Scientist: The target is a PP2C family protein-serine/threonine phosphatase from Pseudomonadota: MATERIRECLVQWLNGDGRDAPTGELRHAMEVCVDSANRAIYEASHANAQYAGMGTTLVVAAFRQDRLVLGHIGDSRCYRLRDGALQQITRDHSWLQEQIDAGLLTPEAAAVSGFRNLVTRAMGVEPTAALEVNEFQVQ

The starting design is a 69-residue minibinder: MLKIKVSEKDGAIITQYGGKDEFIFKASSSDPNFSAAAIVIVEDDDKYKVITVENSKAYKEEELKELLN

Predicted complex (target, then binder):
């Protein structure tokens, strides 16, 4: 199971070699753990028709000290409430988000568009995960 | 030293840092072909807590703000 694999990988690192490691190594550990799980899903989906076409969107976070290391793939999300303002701090890997990024739709128009919003990245779809990792200061 | 509180409400993971920030993690997808997961790891004293959710309920923005109360 992808979540169990990622959880075990990250917790093992945090309790071992990563206990005192800087945040940049935590980012790398997150990428490694997610990519390992991604490859396992990808290989299973290509070896077994039961799993064909399956995939998972993911948001994974590690809070340590006053830092958040936030990885995501797909349109699972993280929101932050700060000073009364609720803000999505992940950027969806989705078709509508790509249209917005390209200047083809405004966010307002996309919200009422009626277009199907298909995910453009997910776990297990390609041989490597395209995990987006960002770091935030926690206040 | 600030301590992060972690809770789970209606399939969303909520973290609350002792300052200004609260975070909501939503494991959902608008694409019916995909499942969804959230994994949140926090340091608590000298241990790491891990909260996972799968296939969270879809929330409107107003509902997300209510979860933070």
């Amino acid at each position: 199971m992808a979540t169990e694999r990622i959880r075990e990988c990250l917790v093992q690192w945090l309790n071992g070699d990563g206990r005192d490691a800087p945040t940049g190594e935590l980012r790398h550990a997150m990428e490694v753990c997610v990519d390992s799980a991604n490859r396992a899903i990808y290989e299973a989906s290509h070896a077994n028709a039961q799993y064909a076409g399956m995939g998972t969107t993911l948001v994974v976070a590690a809070f340590r000290q006053d830092r958040l290391v936030l990885g995501h793939i797909g349109d699972s999300r993280c929101y932050r409430l700060r000073d009364g303002a609720l803000q999505q701090i992940t950027r969806d890997h989705s078709w509508l988000q790509e249209q917005i990024d390209a200047g083809l739709l405004t966010p307002e128009a996309a919200a009422v568009s009626g277009f199907r919003n298909l995910v453009t990245r997910a776990m297990g779809v390609e041989p490597t995960a395209a995990l987006e990792v960002n770091e935030f200061q926690v206040q | 030293m600030l301590k992060i509180k972690v809770s789970e409400k209606d399939g969303a993971i909520i973290t609350q840092y002792g300052g200004k920030d609260e975070f909501i993690f939503k494991a959902s997808s608008s694409d019916p072909n995909f499942s969804a997961a959230a994994i949140v790891i926090v340091e608590d004293d000298d241990k790491y807590k891990v909260i996972t959710v799968e296939n969270s309920k879809a929330y409107k923005e107003e509902e997300l703000k209510e979860l933070l109360n």

Where does it sit?

Colleague: Two binder strands pair with target strands, one along the target's T57 to F63 and the other along R77 to L81. The binder's F23 and F25 pack around the target's F63 and C78, while I39 and I41 meet the target's N-terminal helix. These structures and all effects on binding are computed, not measured.

Scientist: Take F34Y/A37L. The binder's loop residue F34 rests on the target's G55, V119, A122 and V125, while A37 pairs backbones with the target's T57 and V59.

Colleague: Predicted binding is essentially unchanged, so the starting design remains the incumbent, the best so far. Y34 adds the target's T57 and L37 reaches its A2, T3 and L58, but lost contacts elsewhere may offset this.

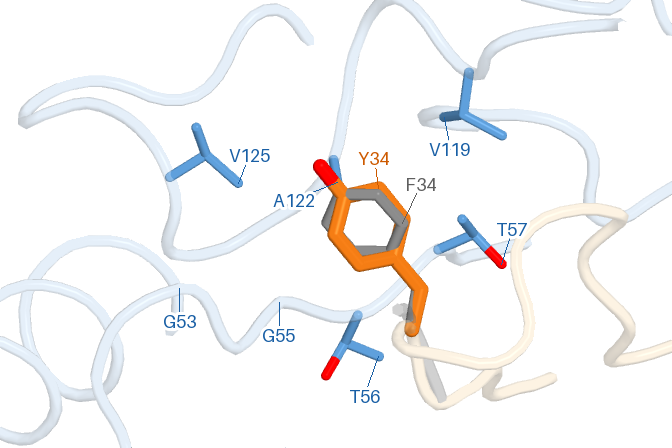
F34Y near the target's G55, T57, V119 and A122, with the old side chain gray, the new one orange and target residues blue. Dashes in these pictures mark polar contacts in a single prediction; some don't hold up in repeat predictions, and the text doesn't count them.

Scientist: What about I24L/A36F? Both are strand positions: I24 pairs with the backbone of the target's Y79, and A36 only grazes the target.

Colleague: The candidate ties in silico and is set aside. L24 keeps the pairing and leans on Y79, while even a large ring at 36 finds little to touch.

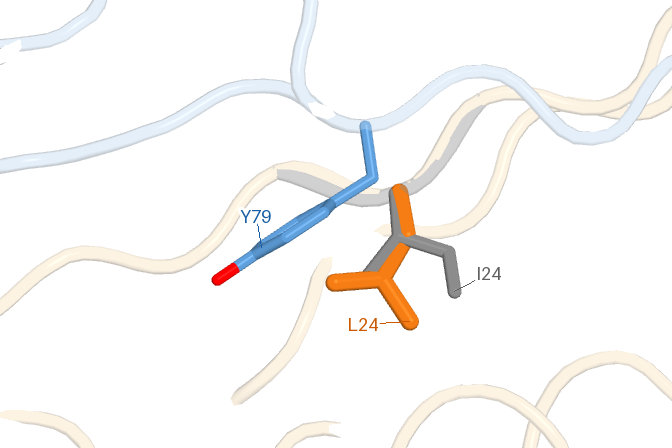
I24L beside the target's Y79.

Scientist: And V40A/E61L/K65R? V40 touches the target's F63, and the helix residues E61 and K65 touch its L86.

Colleague: The computed effect is neutral. A40 loses F63, apparently an expendable contact here, and both new helix residues still meet L86.

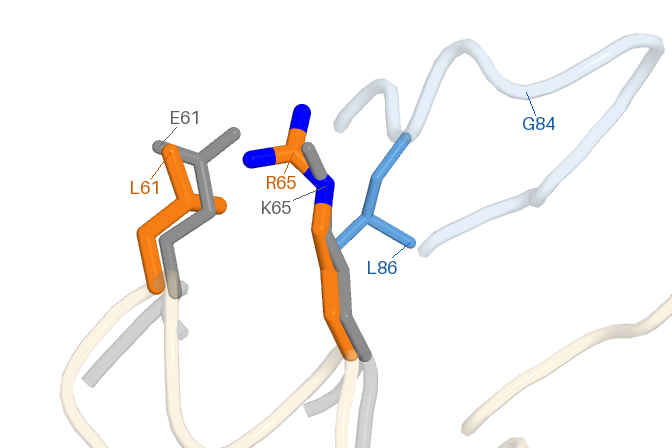
E61L and K65R near the target's G84 and L86.

Scientist: F34Q replaces the ring lying on the target's V119 and A122. How does it fare?

Colleague: It is neither a better nor a poorer predicted binder. Q34 hydrogen bonds to the backbone of the target's G53, G55 and T56, which may compensate for lost nonpolar packing.

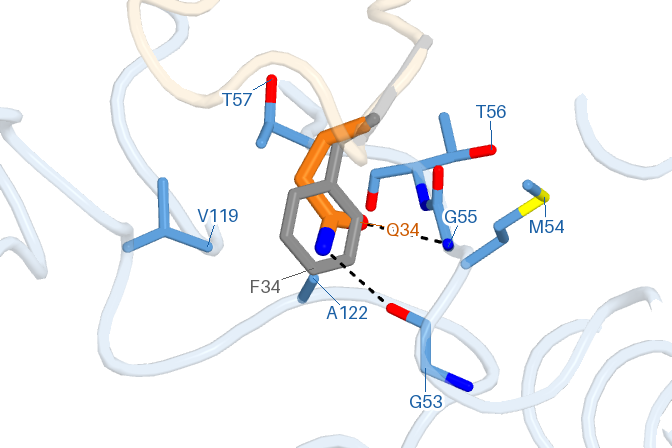
F34Q among the target's G53, G55, T56, V119 and A122.

Scientist: K20R/D31W changes two loops. K20 contacts the target's Q139, and D31 touches its L118 and V119, hydrogen bonding to the latter's backbone.

Colleague: It draws level in silico. R20 forms a salt bridge with the target's D83, and W31 spreads over its R116 to V119 but gives up the hydrogen bond. Additional contacts need not bring a predicted gain.

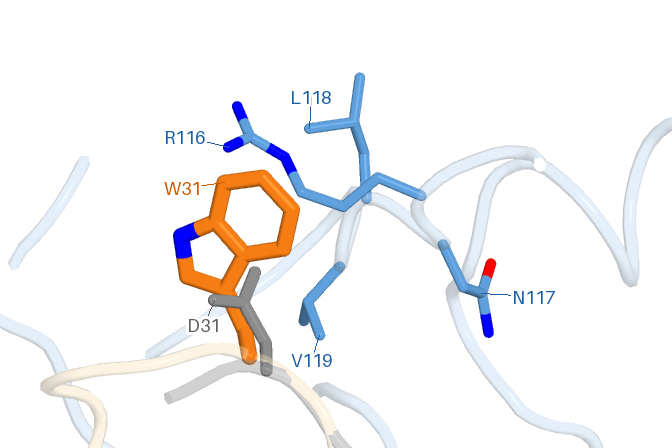
D31W against the target's R116, N117, L118 and V119.

Scientist: How about E22Y/I41H? E22 pairs with the backbone of the target's L81, and I41, besides strand pairing, packs against its L10, L14 and A62.

Colleague: That is a poorer predicted binder, and the pose shifts. Y22 keeps its pairing, but H41 loses both pairing and packing and hydrogen bonds to the target's R7. A polar ring probably suits that leucine patch badly, though neither substitution is isolated.

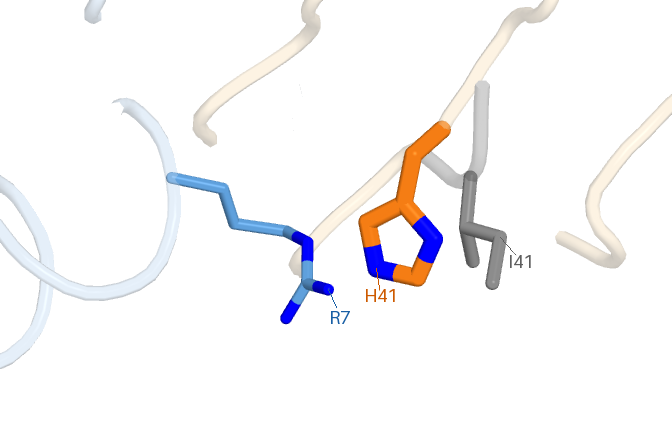
I41H near the target's R7, with the old binder laid onto the new pose.

Scientist: Consider S29N/A36V/Y48H. S29 hydrogen bonds to the target's D75, A36 hardly touches anything, and Y48 lies against the target's L14.

Colleague: It underperforms badly in silico. N29 and H48 have no stable target contact, and V36 remains peripheral. Loosening the hold on D75 and L14 together could explain it, but the blame cannot be divided.

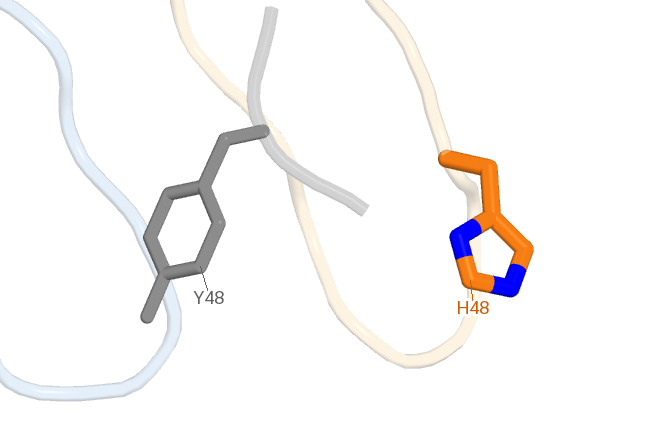
Y48H, with the old binder laid onto the new pose and no target residue close enough to draw.

Scientist: What does L2Y do? L2 is a loop residue with no consistent target contact.

Colleague: It is computed to be favorable and becomes the incumbent. Y2 packs against the target's F63 and hydrogen bonds to the backbone of its Q65. Tyrosine offers both a ring and a hydroxyl, which plausibly suits a nonpolar patch edged by exposed backbone.

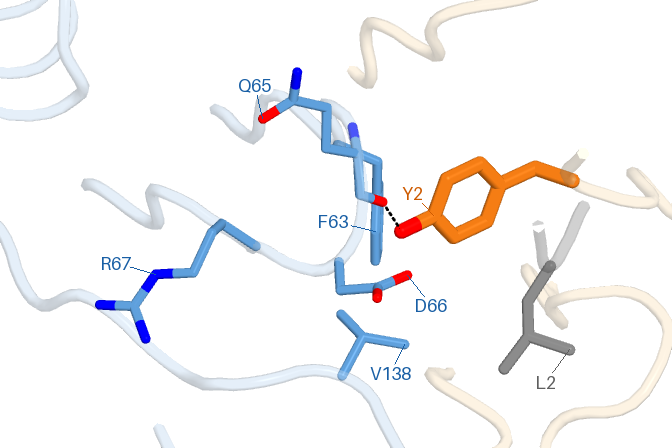
L2Y near the target's F63, Q65 and D66, with the old binder laid onto the new pose.

Scientist: On that background, E22T? E22 now both pairs with and packs against the target's L81.

Colleague: Predicted binding holds steady. T22 loses the packing but keeps the pairing, suggesting the backbone matters more here.

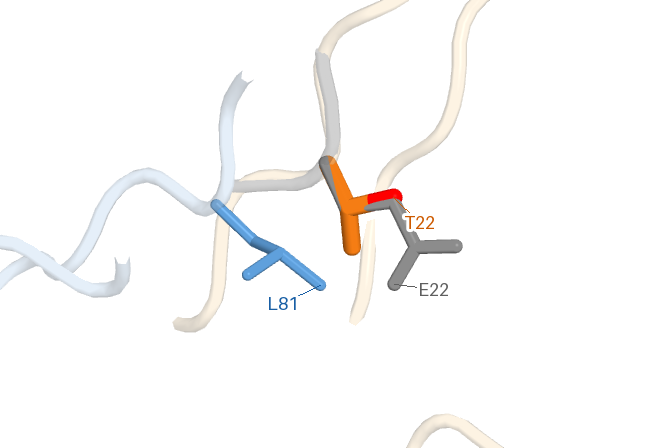
E22T beside the target's L81.

Scientist: And A37I, where alanine offers only backbone bonds to the target's T57 and V59?

Colleague: It matches the incumbent in silico and is not kept. I37 adds packing against the target's T3, T56 and L58, seemingly too little to matter alone.

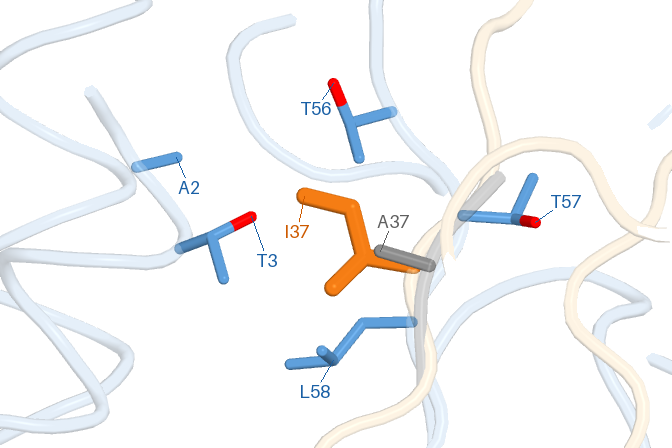
A37I among the target's T3, T56, T57 and L58.

Scientist: F23L alters a strand residue nestled among the target's F63, L68, C78, R80, I89 and V138.

Colleague: The substitution is computed to be neutral. L23 no longer reaches I89 or V138 but keeps the rest, so a smaller hydrophobic side chain appears sufficient.

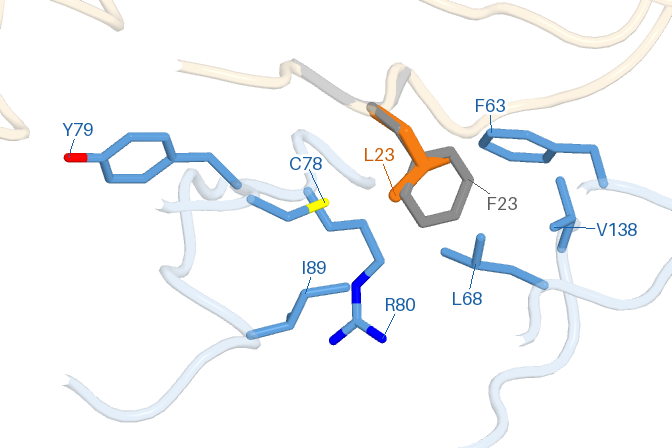
F23L among the target's F63, L68, C78, R80 and I89.

Scientist: What of S30L/I39M? S30 hydrogen bonds to the target's D75 and N117, and I39 packs against its T3, I6, L58 and V60.

Colleague: There is no clear predicted difference. L30 retains only its backbone bond to D75, and M39 trades L58 for the target's R7. Preserved backbone bonds may explain the tolerance.

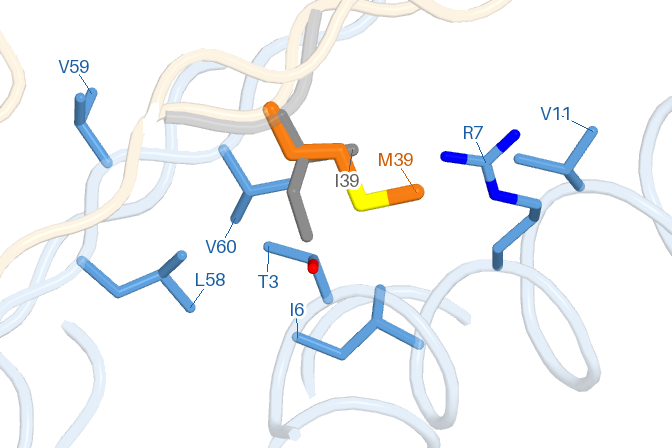
I39M near the target's T3, I6, R7, L58 and V60.

Scientist: K26V/S35K/A37I changes three paired strand residues. K26 pairs with the target's R77 and touches its Y79, S35 hydrogen bonds to its T56, and A37 contributes only backbone.

Colleague: This candidate outperforms in silico, and all three substitutions carry forward. The pairing survives, V26 still touches Y79, K35 packs against T56, and I37 meets the target's T3, T56 and L58, although the binder's Y2 loses its contacts. Valine and isoleucine favor strands, and V26 removes a positive charge from R77's partner. Either could help, but A37I alone is neutral, so the gain probably needs at least one of the others.

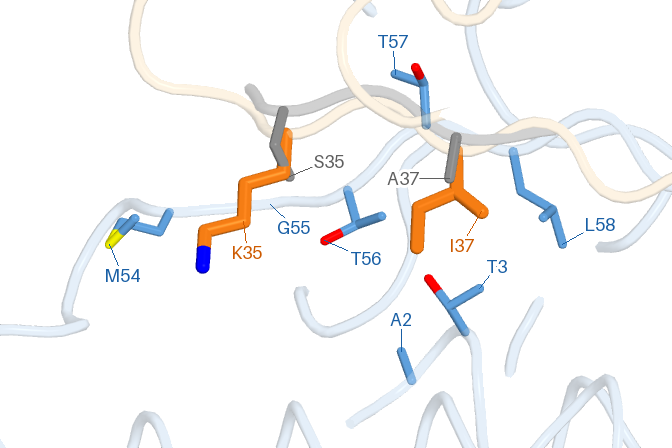
A37I and S35K near the target's T3, G55, T56, T57 and L58.

Scientist: How does F25W compare? F25 sits on the target's V59, A61, F63, L70 and C78.

Colleague: It is an equivalent predicted binder. W25 keeps those contacts and adds the target's L68, so the patch seems to accept a larger ring without rewarding it.

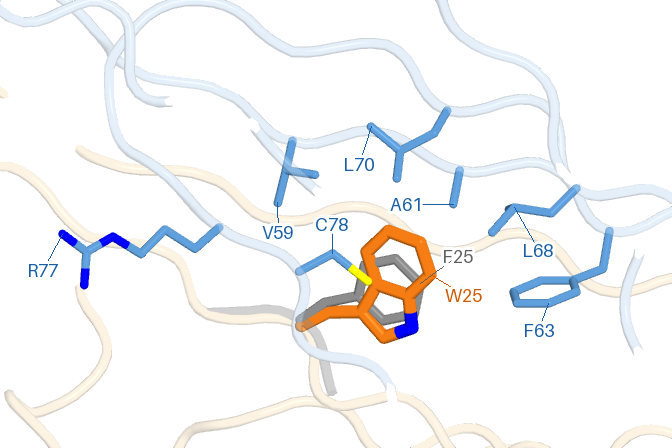
F25W among the target's V59, A61, F63, L68, L70 and C78.

Scientist: G19E/A58E involves two loop residues. G19 just brushes the target's Q139, and A58 has no lasting contact.

Colleague: It is a better predicted binder and takes over as incumbent. E19 forms a backbone hydrogen bond with Q139, while E58 stays off the interface. The binder's Y2 regains the target's Q65, and Y17 picks up its F63 and R64. Replacing flexible glycine may steady the loop, though A58E could also contribute.

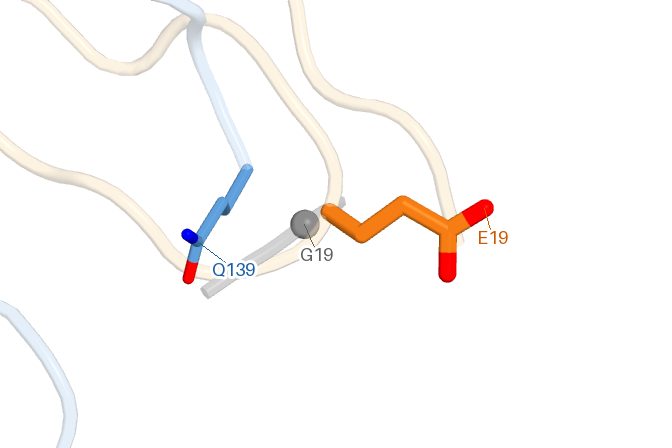
G19E beside the target's Q139.

Scientist: What about Y17L/F34Q/I37V? Y17, on a strand, touches the target's F63, R64, Q65 and V138 and hydrogen bonds to the Q65 backbone. F34 covers the target's M54, G55, V119 and A122, and I37 its T3, T56 and L58.

Colleague: The combination is computed to be strongly unfavorable. L17 retains only F63 and V138, Q34 again bonds to target backbone, and V37 keeps isoleucine's contacts. Since F34Q is neutral on the starting design, I suspect the missing tyrosine, but the substitutions may interact.

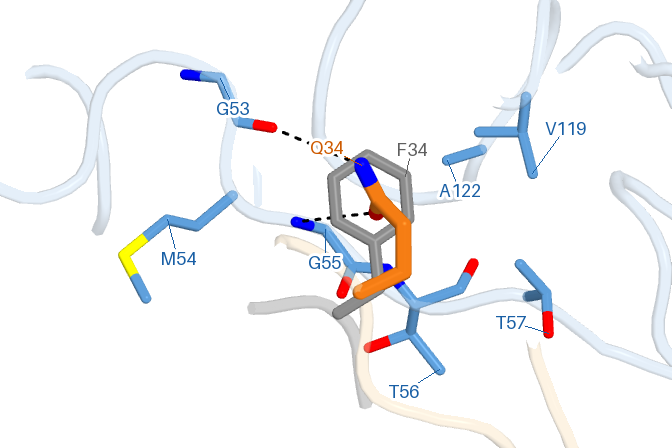
F34Q near the target's G53, M54, G55, T56 and V119.

Scientist: And A36R, where alanine merely skims the target's T57 and S76?

Colleague: Nothing much changes in silico. Arginine barely meets the target either, so this position seems to offer little.

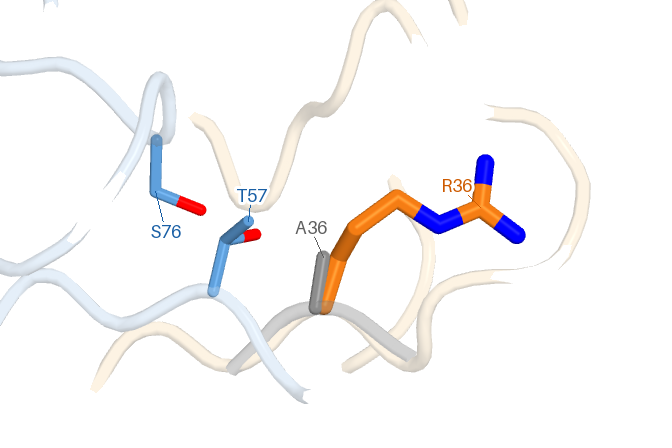
A36R near the target's T57 and S76.

Scientist: Take D21L/K35H. D21 forms a salt bridge with the target's R82, touches its R80 and hydrogen bonds to its Q139. K35 pairs with the target's G55 and T57 and rests on its T56.

Colleague: It underperforms the incumbent in silico. H35 preserves those contacts, whereas L21 loses all of aspartate's and only grazes the target's L81. Removing an acid beside two arginines is the likelier cause, even though the binder's E22 takes over the salt bridge.

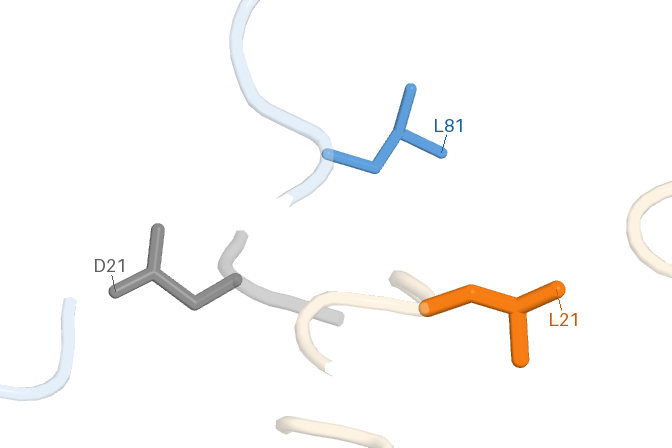
D21L near the target's L81, with the old binder laid onto the new pose.

Scientist: How about F23K/V40L? F23 packs among the target's F63, L68, C78, R80 and I89, and V40 touches its F63.

Colleague: That is a far poorer predicted binder. K23 leaves the pocket for the target's L81, and L40 loses F63. With V40A tolerated earlier, a charge at the hydrophobic position 23 is the main suspect, though L40 may share the blame.

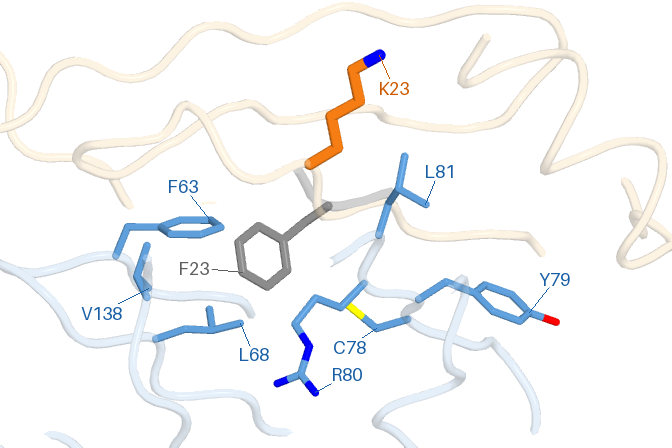
F23K near the target's F63, L68, C78, R80 and L81.

Scientist: Which design comes out best?

Colleague: The one carrying L2Y/G19E/K26V/S35K/A37I/A58E, a far better predicted binder than the start, with a confidently modelled interface: MYKIKVSEKDGAIITQYGEKDEFIFVASSSDPNFKAIAIVIVEDDDKYKVITVENSKEYKEEELKELLN

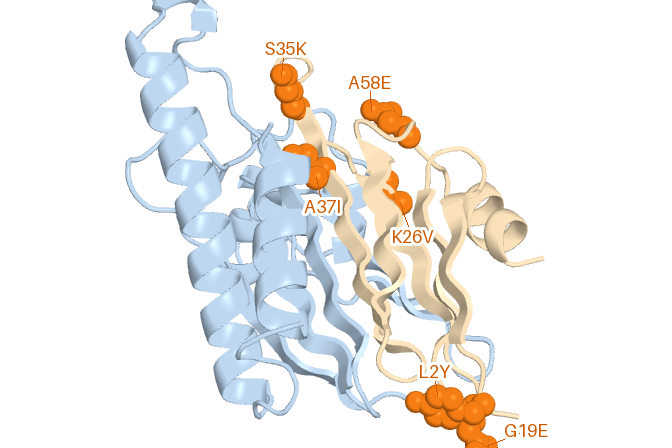
The whole final complex, with the target pale blue, the binder pale orange and side chains that differ from the start as orange spheres.

Scientist: So what does this target want from a binder?

Colleague: The predictions favor two paired strands, binder positions 22 to 26 and 35 to 43, with hydrophobic side chains at the core. That means phenylalanine or leucine at 23 and an aromatic at 25 by the target's F63, methionine or isoleucine at 39, and isoleucine at 41 against the target's helix.

Around the edge, they favor tyrosines at 2 and 17 near the target's Q65, aspartate at 21 by its R82, serine at 29 by its D75 and tyrosine at 48 by its L14. The pair E19/E58 and the trio V26/K35/I37 each help as a set.

They argue against charged or polar residues at 23 and 41 and against stripping those edge contacts, though that evidence comes from combined substitutions. Extra bulk alone at 25, 36 or 37 brings no predicted gain.